Side-chain changes in a minibinder against a MaoC-like protein

The surface covered on this MaoC-like domain-containing protein from Planococcaceae comprises an exposed β-strand bearing acidic and aromatic side chains, a largely nonpolar helical face beside it, and the surrounding loops.

Target sequence: MNEIQLILTQQEIENYAEISGDYNPIHLDEEQAMKHGFSRRIAHGMLIMGKAWSNVSNSLLTPTHFPKEYELDFYSPIHAEEIVTLRIKLDADKLQIEGICNGKIVIKGSIIVT

Starting binder, 89 residues: GYEVLKETVTVNPTTETPPEIDANTAIKLFVDVEEDKERGELIVTVKMVVSNRKTGKVYKEKTVTLRMPPEMLPLPMLIILKLFPSKLF

Computed backbone of the complex, before any changes:
């Protein structure tokens, strides 16, 4: 069992909005996020998925690995600047991932690498 | 770099709130790699499916086929983020 930290800074969220063209105000405007029922601004799902892969790859894998299959289930929004602990179990070519924030699972997934 | 050979996008109609901000979202990525031996390069097909986590209903999917040199095979996350931008997907 390996643990690594996942954090999405507001600057990263703003940069991804520009890259992706996804300027939905729930990611960028605190008041609009609260009007939609979030406690604060939230990270884009694709940004979470991308940064989780980058962190896992840099910490646990070699440059030759690639994600043949990568699944991520979102159980709760991940807020800007929020620390998520990724718990990773590696079994052969499969990584099982749980992301935990404040004692609760916020994401679950798996990566089959080759 | 890499070269995009083909793109297809399917967005299914929905009356639901946009899915990628919902606690009910699942995202799946599939990567298939074939070798182009004549060129010494790879033909990589990347598919992404966004669905409702609880019902399995597919909201969106996008498939991109790329030609790339082998050294790019551990797809840099920036390439994945550019191939599958939230807005276009």
């Amino acid at each position: 069992m390996n643990e690594i930290q996942l954090i999405l800074t507001q600057q990263e969220i703003e940069n991804y909005a520009e890259i992706s063209g996804d300027y939905n105000p729930i990611h960028l405007d605190e008041e609009q996020a609260m009007k939609h029922g979030f406690s604060r601004r939230i990270a884009h799902g694709m940004l979470i998925m991308g940064k989780a892969w980058s962190n896992v790859s840099n910490s646990l894998l070699t440059p030759t690995h690639f994600p043949k299959e990568y699944e991520l289930d979102f159980y709760s929004p991940i807020h800007a600047e929020e620390i998520v602990t990724l718990r990773i179990k590696l079994d052969a070519d499969k990584l099982q991932i749980e992301g935990i924030c404040n004692g609760k699972i916020v994401i679950k997934g798996s990566i089959i690498v080759t | 770099g890499y070269e995009v050979l083909k793109e297809t996008v399917t967005v299914n109609p929905t009356t639901e709130t946009p899915p990628e901000i919902d606690a009910n979202t699942a995202i799946k990525l599939f990567v298939d790699v074939e070798e182009d031996k004549e060129r010494g390069e790879l033909i990589v097909t990347v598919k992404m499916v966004v669905s409702n986590r609880k019902t399995g209903k597919v909201y969106k999917e996008k498939t991109v086929t790329l030609r790339m040199p082998p050294e790019m095979l551990p797809l840099p996350m920036l390439i994945i983020l550019k191939l599958f931008p939230s807005k276009l997907f």

The binder's second strand pairs with the target's backbone from Lys68 to Phe74, while its second helix rests against the helical face. All structures and binding changes here are computed from predicted interfaces, and none is measured. Each candidate is built on the best design so far, called the baseline.

1. Leu73Met changes a binder loop residue that rests on target Phe66. The resulting binder is predicted to match the baseline, which stays. Methionine meets the same ring, suggesting that either nonpolar chain serves.

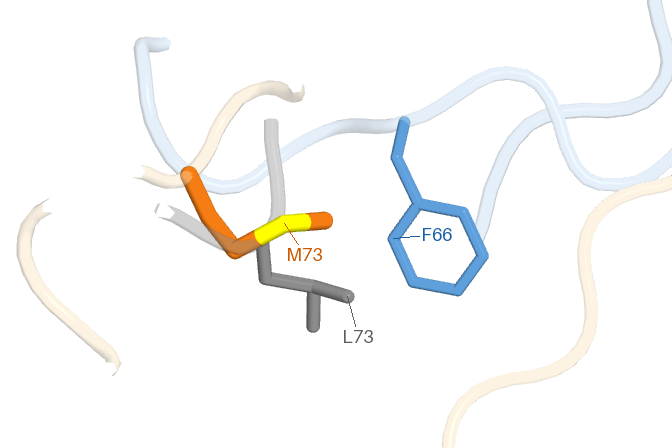
Leu73Met beside target Phe66, with the old side chain gray, the new one orange and target residues blue. Dashes in these pictures mark polar contacts in a single prediction; the text counts only contacts that most of the models share.

2. Ile21Tyr changes a first-helix contact with target Ile42, while Ile27Leu and Phe30Arg change strand residues touching target Gly45, Met46, Met49, Phe74 and Glu69. Predicted binding is reduced, and the changes are dropped. Arg30 gains salt bridges, but Leu27 loses target Met49 and Phe74, the binder shifts, and backbone hydrogen bonds along the strand disappear. Poorer strand pairing probably outweighs the added attraction.

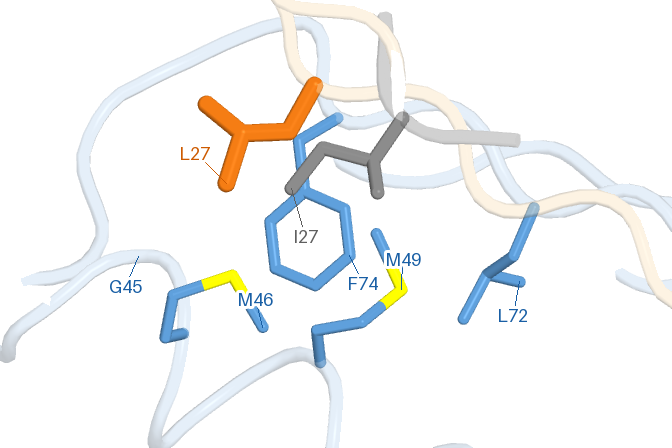
Ile27Leu among target Gly45, Met46, Met49, Leu72 and Phe74.

3. Ala26Arg, Phe30Ser and Val31Ile alter the pairing strand, where alanine grazes target Leu72 and Asp73, phenylalanine covers Glu69, and valine meets Phe66 through Lys68. Modelling places this candidate above the baseline, and all three changes carry forward. Arg26 forms salt bridges with target Glu71 and Asp73, Ser30 makes little contact, and Ile31 reaches target Tyr70. Charge pairing and removal of a nonpolar ring from beside an acid may both help, but their effects are not separated.

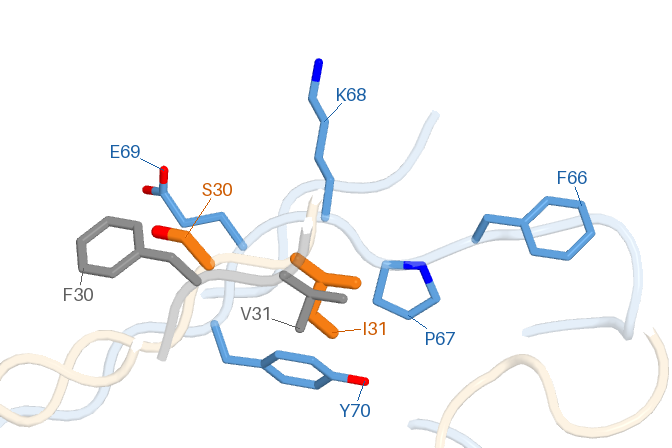
Val31Ile and Phe30Ser along target Phe66 through Tyr70.

4. Ala23Pro and Asn24Met, near target Tyr75 and Phe74, accompany Ile27Gln and Arg53Glu. Ile27 lies against target Met49 and Phe74, while loop residue Arg53 touches target Asp73 and Tyr75 and hydrogen-bonds to the Phe74 backbone. Predicted binding suffers greatly, and the baseline stays. Glu53 loses that bond and faces the like charge of target Asp73, and Gln27 puts an amide among nonpolar groups. Either could be costly.

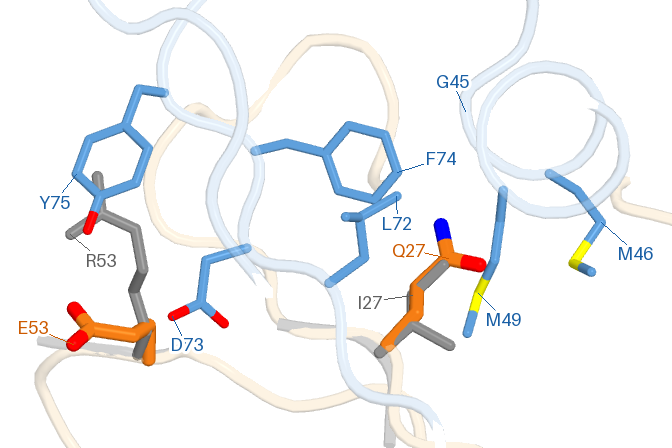
Ile27Gln and Arg53Glu with target Met49, Asp73, Phe74 and Tyr75.

5. Ile31Val shortens a strand residue touching target Lys68 and Tyr70. The variant is predicted to perform on par with the baseline, so isoleucine remains. Valine keeps the backbone bond to target Lys68, and the extra methyl group seems unlikely to explain candidate 3.

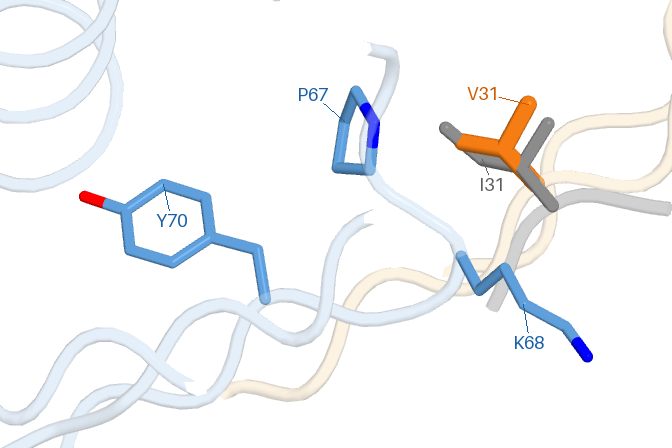
Ile31Val beside target Pro67, Lys68 and Tyr70.

6. Ile21His, Ser30Gln, Ser86Lys and Lys87Tyr come together. Ile21 here touches target Gly45 and Phe74, Ser30 touches little, and the loop pair meets target Tyr16, Gly21, Asp22 and Met46. This binder is expected to match the baseline and is not kept. His21 lies on target Phe38 and Pro77 while the loop pair largely disengages, so gains may offset losses.

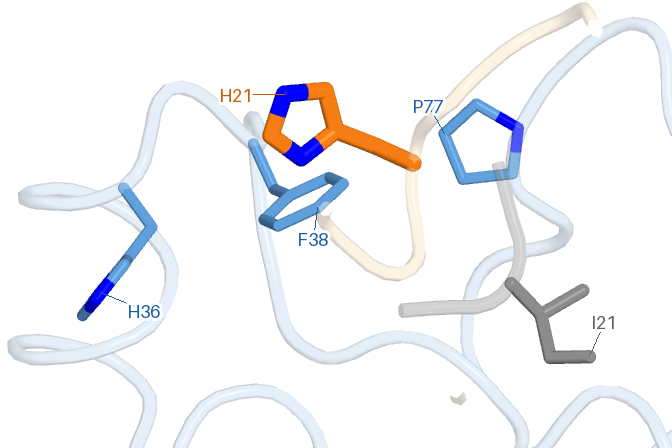
Ile21His near target His36, Phe38 and Pro77, with the old binder overlaid on the new pose.

7. Arg26Val replaces the strand residue that forms salt bridges with target Glu71 and Asp73. Computed binding is essentially unchanged, and arginine stays. Valine still lies against both acids, suggesting that these salt bridges add little net benefit.

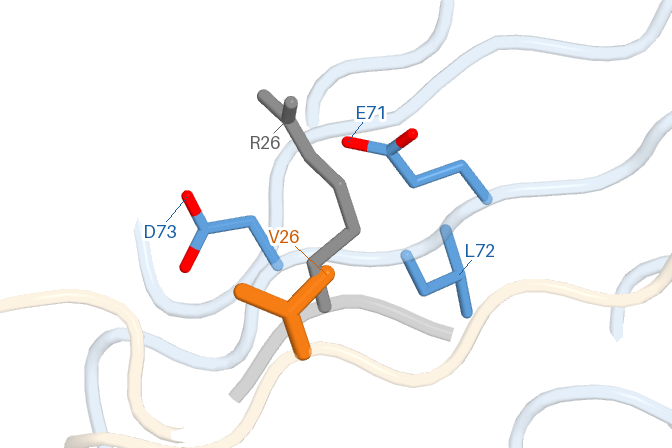
Arg26Val opposite target Glu71, Leu72 and Asp73.

8. Ile21Thr, Leu29Met, Ile31Lys and Phe84His change a helix contact with target Gly45 and Phe74, strand contacts with target Tyr70, and a loop residue that brushes target Tyr16 and Met46. Modelling places the candidate below the baseline, and it is set aside. Met29 and Lys31 keep their backbone bonds but no longer pack against target Tyr70. The binder shifts, and its Leu81 leaves target Tyr16 and Met46, so lost nonpolar contact is a plausible cause.

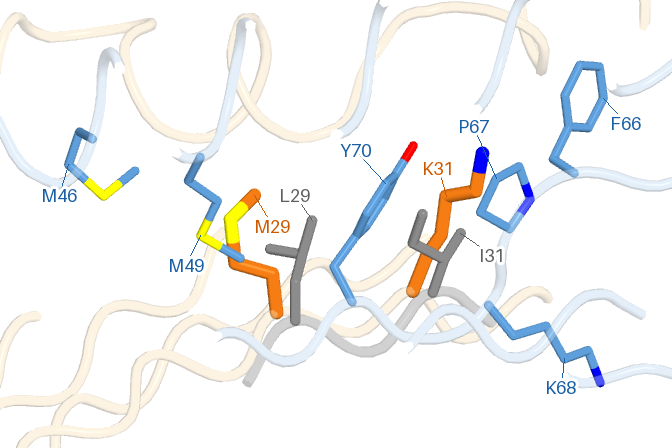
Leu29Met and Ile31Lys with target Met49, Lys68 and Tyr70.

9. Lys87Gly removes a loop side chain that touches target Gly21. Predicted binding improves, and the change carries forward. Gly87 makes a backbone hydrogen bond to target Asp22, and binder Pro18 and Pro19 settle against target His36. A more flexible loop may let the binder seat better in this setting.

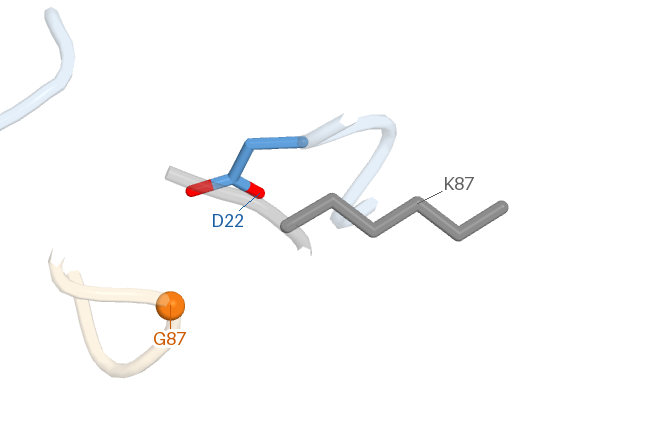
Lys87Gly near target Asp22, with the old binder overlaid on the new pose.

10. Pro19Glu, Ser30Glu, Val33Ile and Arg53Ile change residues lying respectively by target His36 through Phe38, Glu69, Phe66, and Asp73 through Tyr75. The variant performs on par with the baseline in the model and is not kept. Glu30 approaches a like charge, target Glu69. Ile53 loses the hydrogen bond but still covers target Asp73 and Tyr75, so positive charge there appears dispensable.

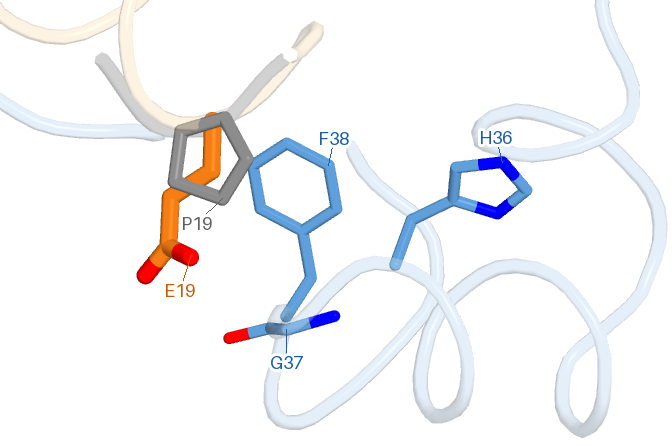
Pro19Glu beside target His36, Gly37 and Phe38.

11. Pro18Lys, Asn24Tyr, Leu29Lys and Phe89Met are combined. Pro18 touches target His36 and Phe38, Asn24 very little, Leu29 target Met46, Met49 and Tyr70, and Phe89 target Gly45 and Phe74. This binder is predicted to underperform the baseline, which stays. Lys18 and Met89 pack less widely, and Lys29 loses its packing against target Met49 and Tyr70. A charge in that nonpolar patch is a likely contributor.

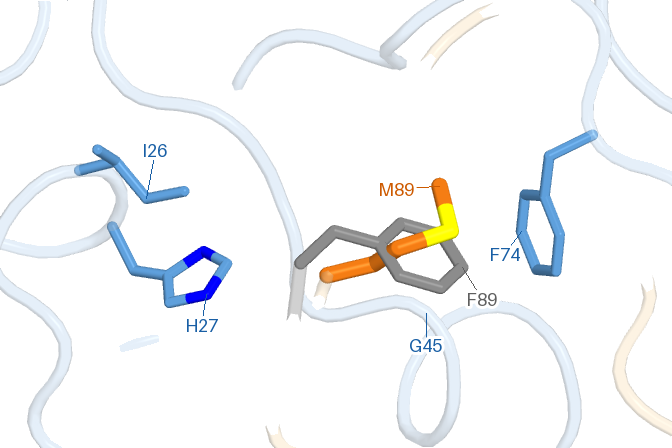
Phe89Met among target Ile26, His27, Gly45 and Phe74.

12. Arg26Ser, Leu75Gln and Leu81Lys replace the salt-bridging arginine, a loop residue grazing target Phe66, and a second-helix leucine seated on target Tyr16, Met46 and Gly50. Predicted binding is sharply reduced, and the changes are dropped. Ser26 hydrogen-bonds to target Glu71 and Asp73, Gln75 makes no lasting contact, and Lys81 only brushes target Tyr16. Since position 26 tolerates valine, loss of the Leu81 packing is the leading suspect.

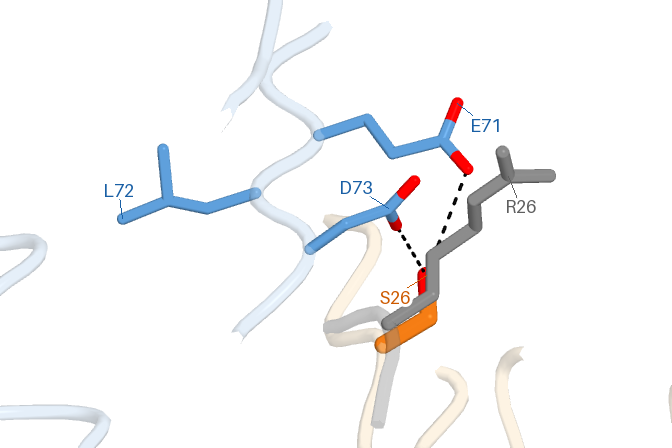
Arg26Ser opposite target Glu71, Leu72 and Asp73.

13. Leu29Met, Ser30Asn and Arg53Lys alter the leucine on target Met46, Met49 and Tyr70, its lightly engaged neighbour, and the arginine over target Asp73 and Tyr75. Modelling places the candidate level with the baseline, which stays. Met29 retains both target methionines, Asn30 hydrogen-bonds to target Glu69, and Lys53 reproduces arginine's contacts. Conserved chemistry probably explains the tolerance.

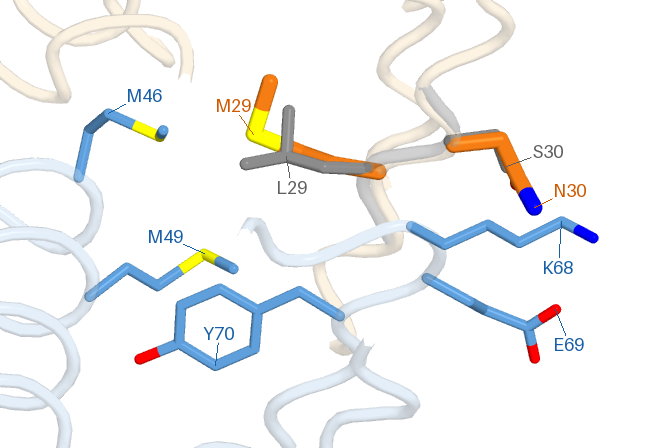
Leu29Met and Ser30Asn with target Met46, Met49, Glu69 and Tyr70.

14. Asn24Ser, Arg26Val and Arg53Glu change residues facing the target stretch from Glu71 to Tyr75. Predicted binding suffers severely, and none is kept. Ser24 has no stable contact, Val26 moves to target Tyr75, and Glu53 scarcely reaches that ring. Arg26Val alone is tolerated and Arg53Glu recurs from candidate 4, which points to repulsion by target Asp73.

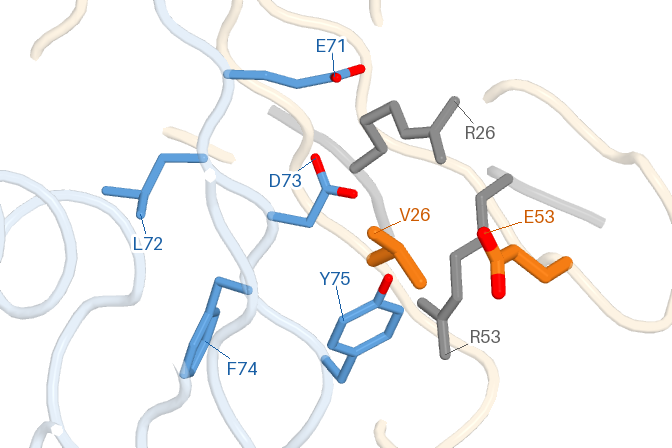
Arg26Val and Arg53Glu along target Glu71 through Tyr75.

15. Pro18Leu and Asp22Val change first-helix residues touching target His36, Phe38 and Pro77. With them come Pro76Ile, at a second-helix position out of contact, and Gly87Lys, at the backbone bond to target Asp22. The variant is predicted to perform better and becomes the baseline. Leu18 adds target Ile26, Val22 adds target Ser76, Ile76 grazes target Phe66 and Pro67, and Lys87 keeps the backbone bond. Wider nonpolar coverage around target Phe38 may be responsible, though no change is isolated.

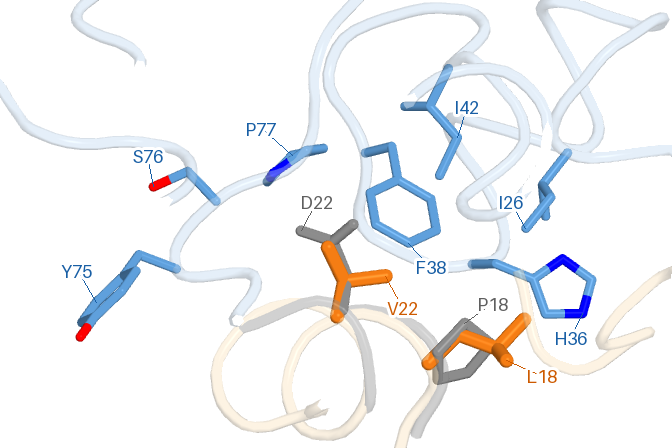
Asp22Val and Pro18Leu with target Ile26, His36, Phe38, Ser76 and Pro77.

16. Leu18Met, Phe84Leu and Lys87Gly alter the leucine on target Ile26, His36 and Phe38, a slight contact with target Met46, and the lysine on target Asp22. This binder is expected to match the baseline, which stays. Met18 keeps only target Phe38, while Leu84 and Gly87 touch little. The contacts do not explain why these losses are tolerated.

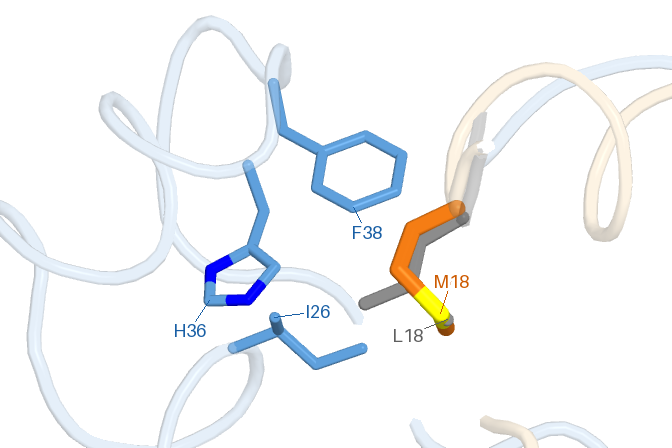
Leu18Met beside target Ile26, His36 and Phe38.

17. Asn12Gly and Thr15Asp, both off the interface, join Ala23Ser, which borders target Phe74 through Ser76, and Lys87Gly, at target Asp22. Computed binding is about unchanged, and the baseline stays. Ser23 hydrogen-bonds to the backbone of target Tyr75, while Gly87 loses contact. Glycine's advantage in candidate 9 may depend on the surrounding sequence.

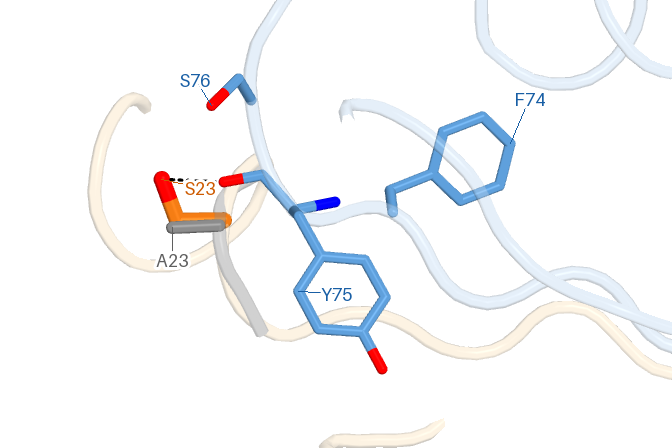
Ala23Ser beside target Phe74, Tyr75 and Ser76.

The best design overall is candidate 15, predicted to bind far better than the starting binder. It carries Pro18Leu, Asp22Val, Ala26Arg, Phe30Ser, Val31Ile and Pro76Ile.

Final sequence: GYEVLKETVTVNPTTETLPEIVANTRIKLSIDVEEDKERGELIVTVKMVVSNRKTGKVYKEKTVTLRMPPEMLPLIMLIILKLFPSKLF

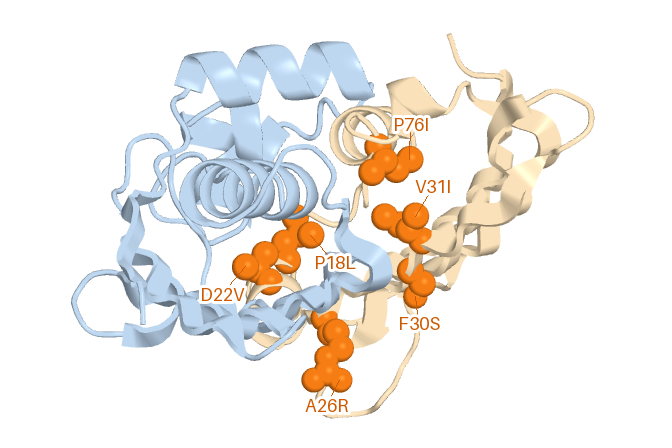
The final complex, with the target pale blue, the binder pale orange and side chains that differ from the start as orange spheres.

The predictions favor a binder whose residues 25, 27, 29 and 31 pair with the backbone of the target's exposed strand, supported by nonpolar side chains: isoleucine at 27, leucine or methionine at 29, and isoleucine or valine at 31. Binder Met77, Leu81 and Phe89 cover the helical face, and Leu18 and Val22 suit the patch around target Phe38. Binder position 53 accepts arginine, lysine or isoleucine, 26 accepts arginine or valine, and 30 takes several polar residues, while the preference at 87 appears to depend on context.

The features to avoid, inferred from candidates with several changes, are an acid at binder position 53 beside target Asp73, polar or charged side chains at binder positions 27, 29, 31 and 81, and combinations that gain salt bridges while loosening the strand pairing.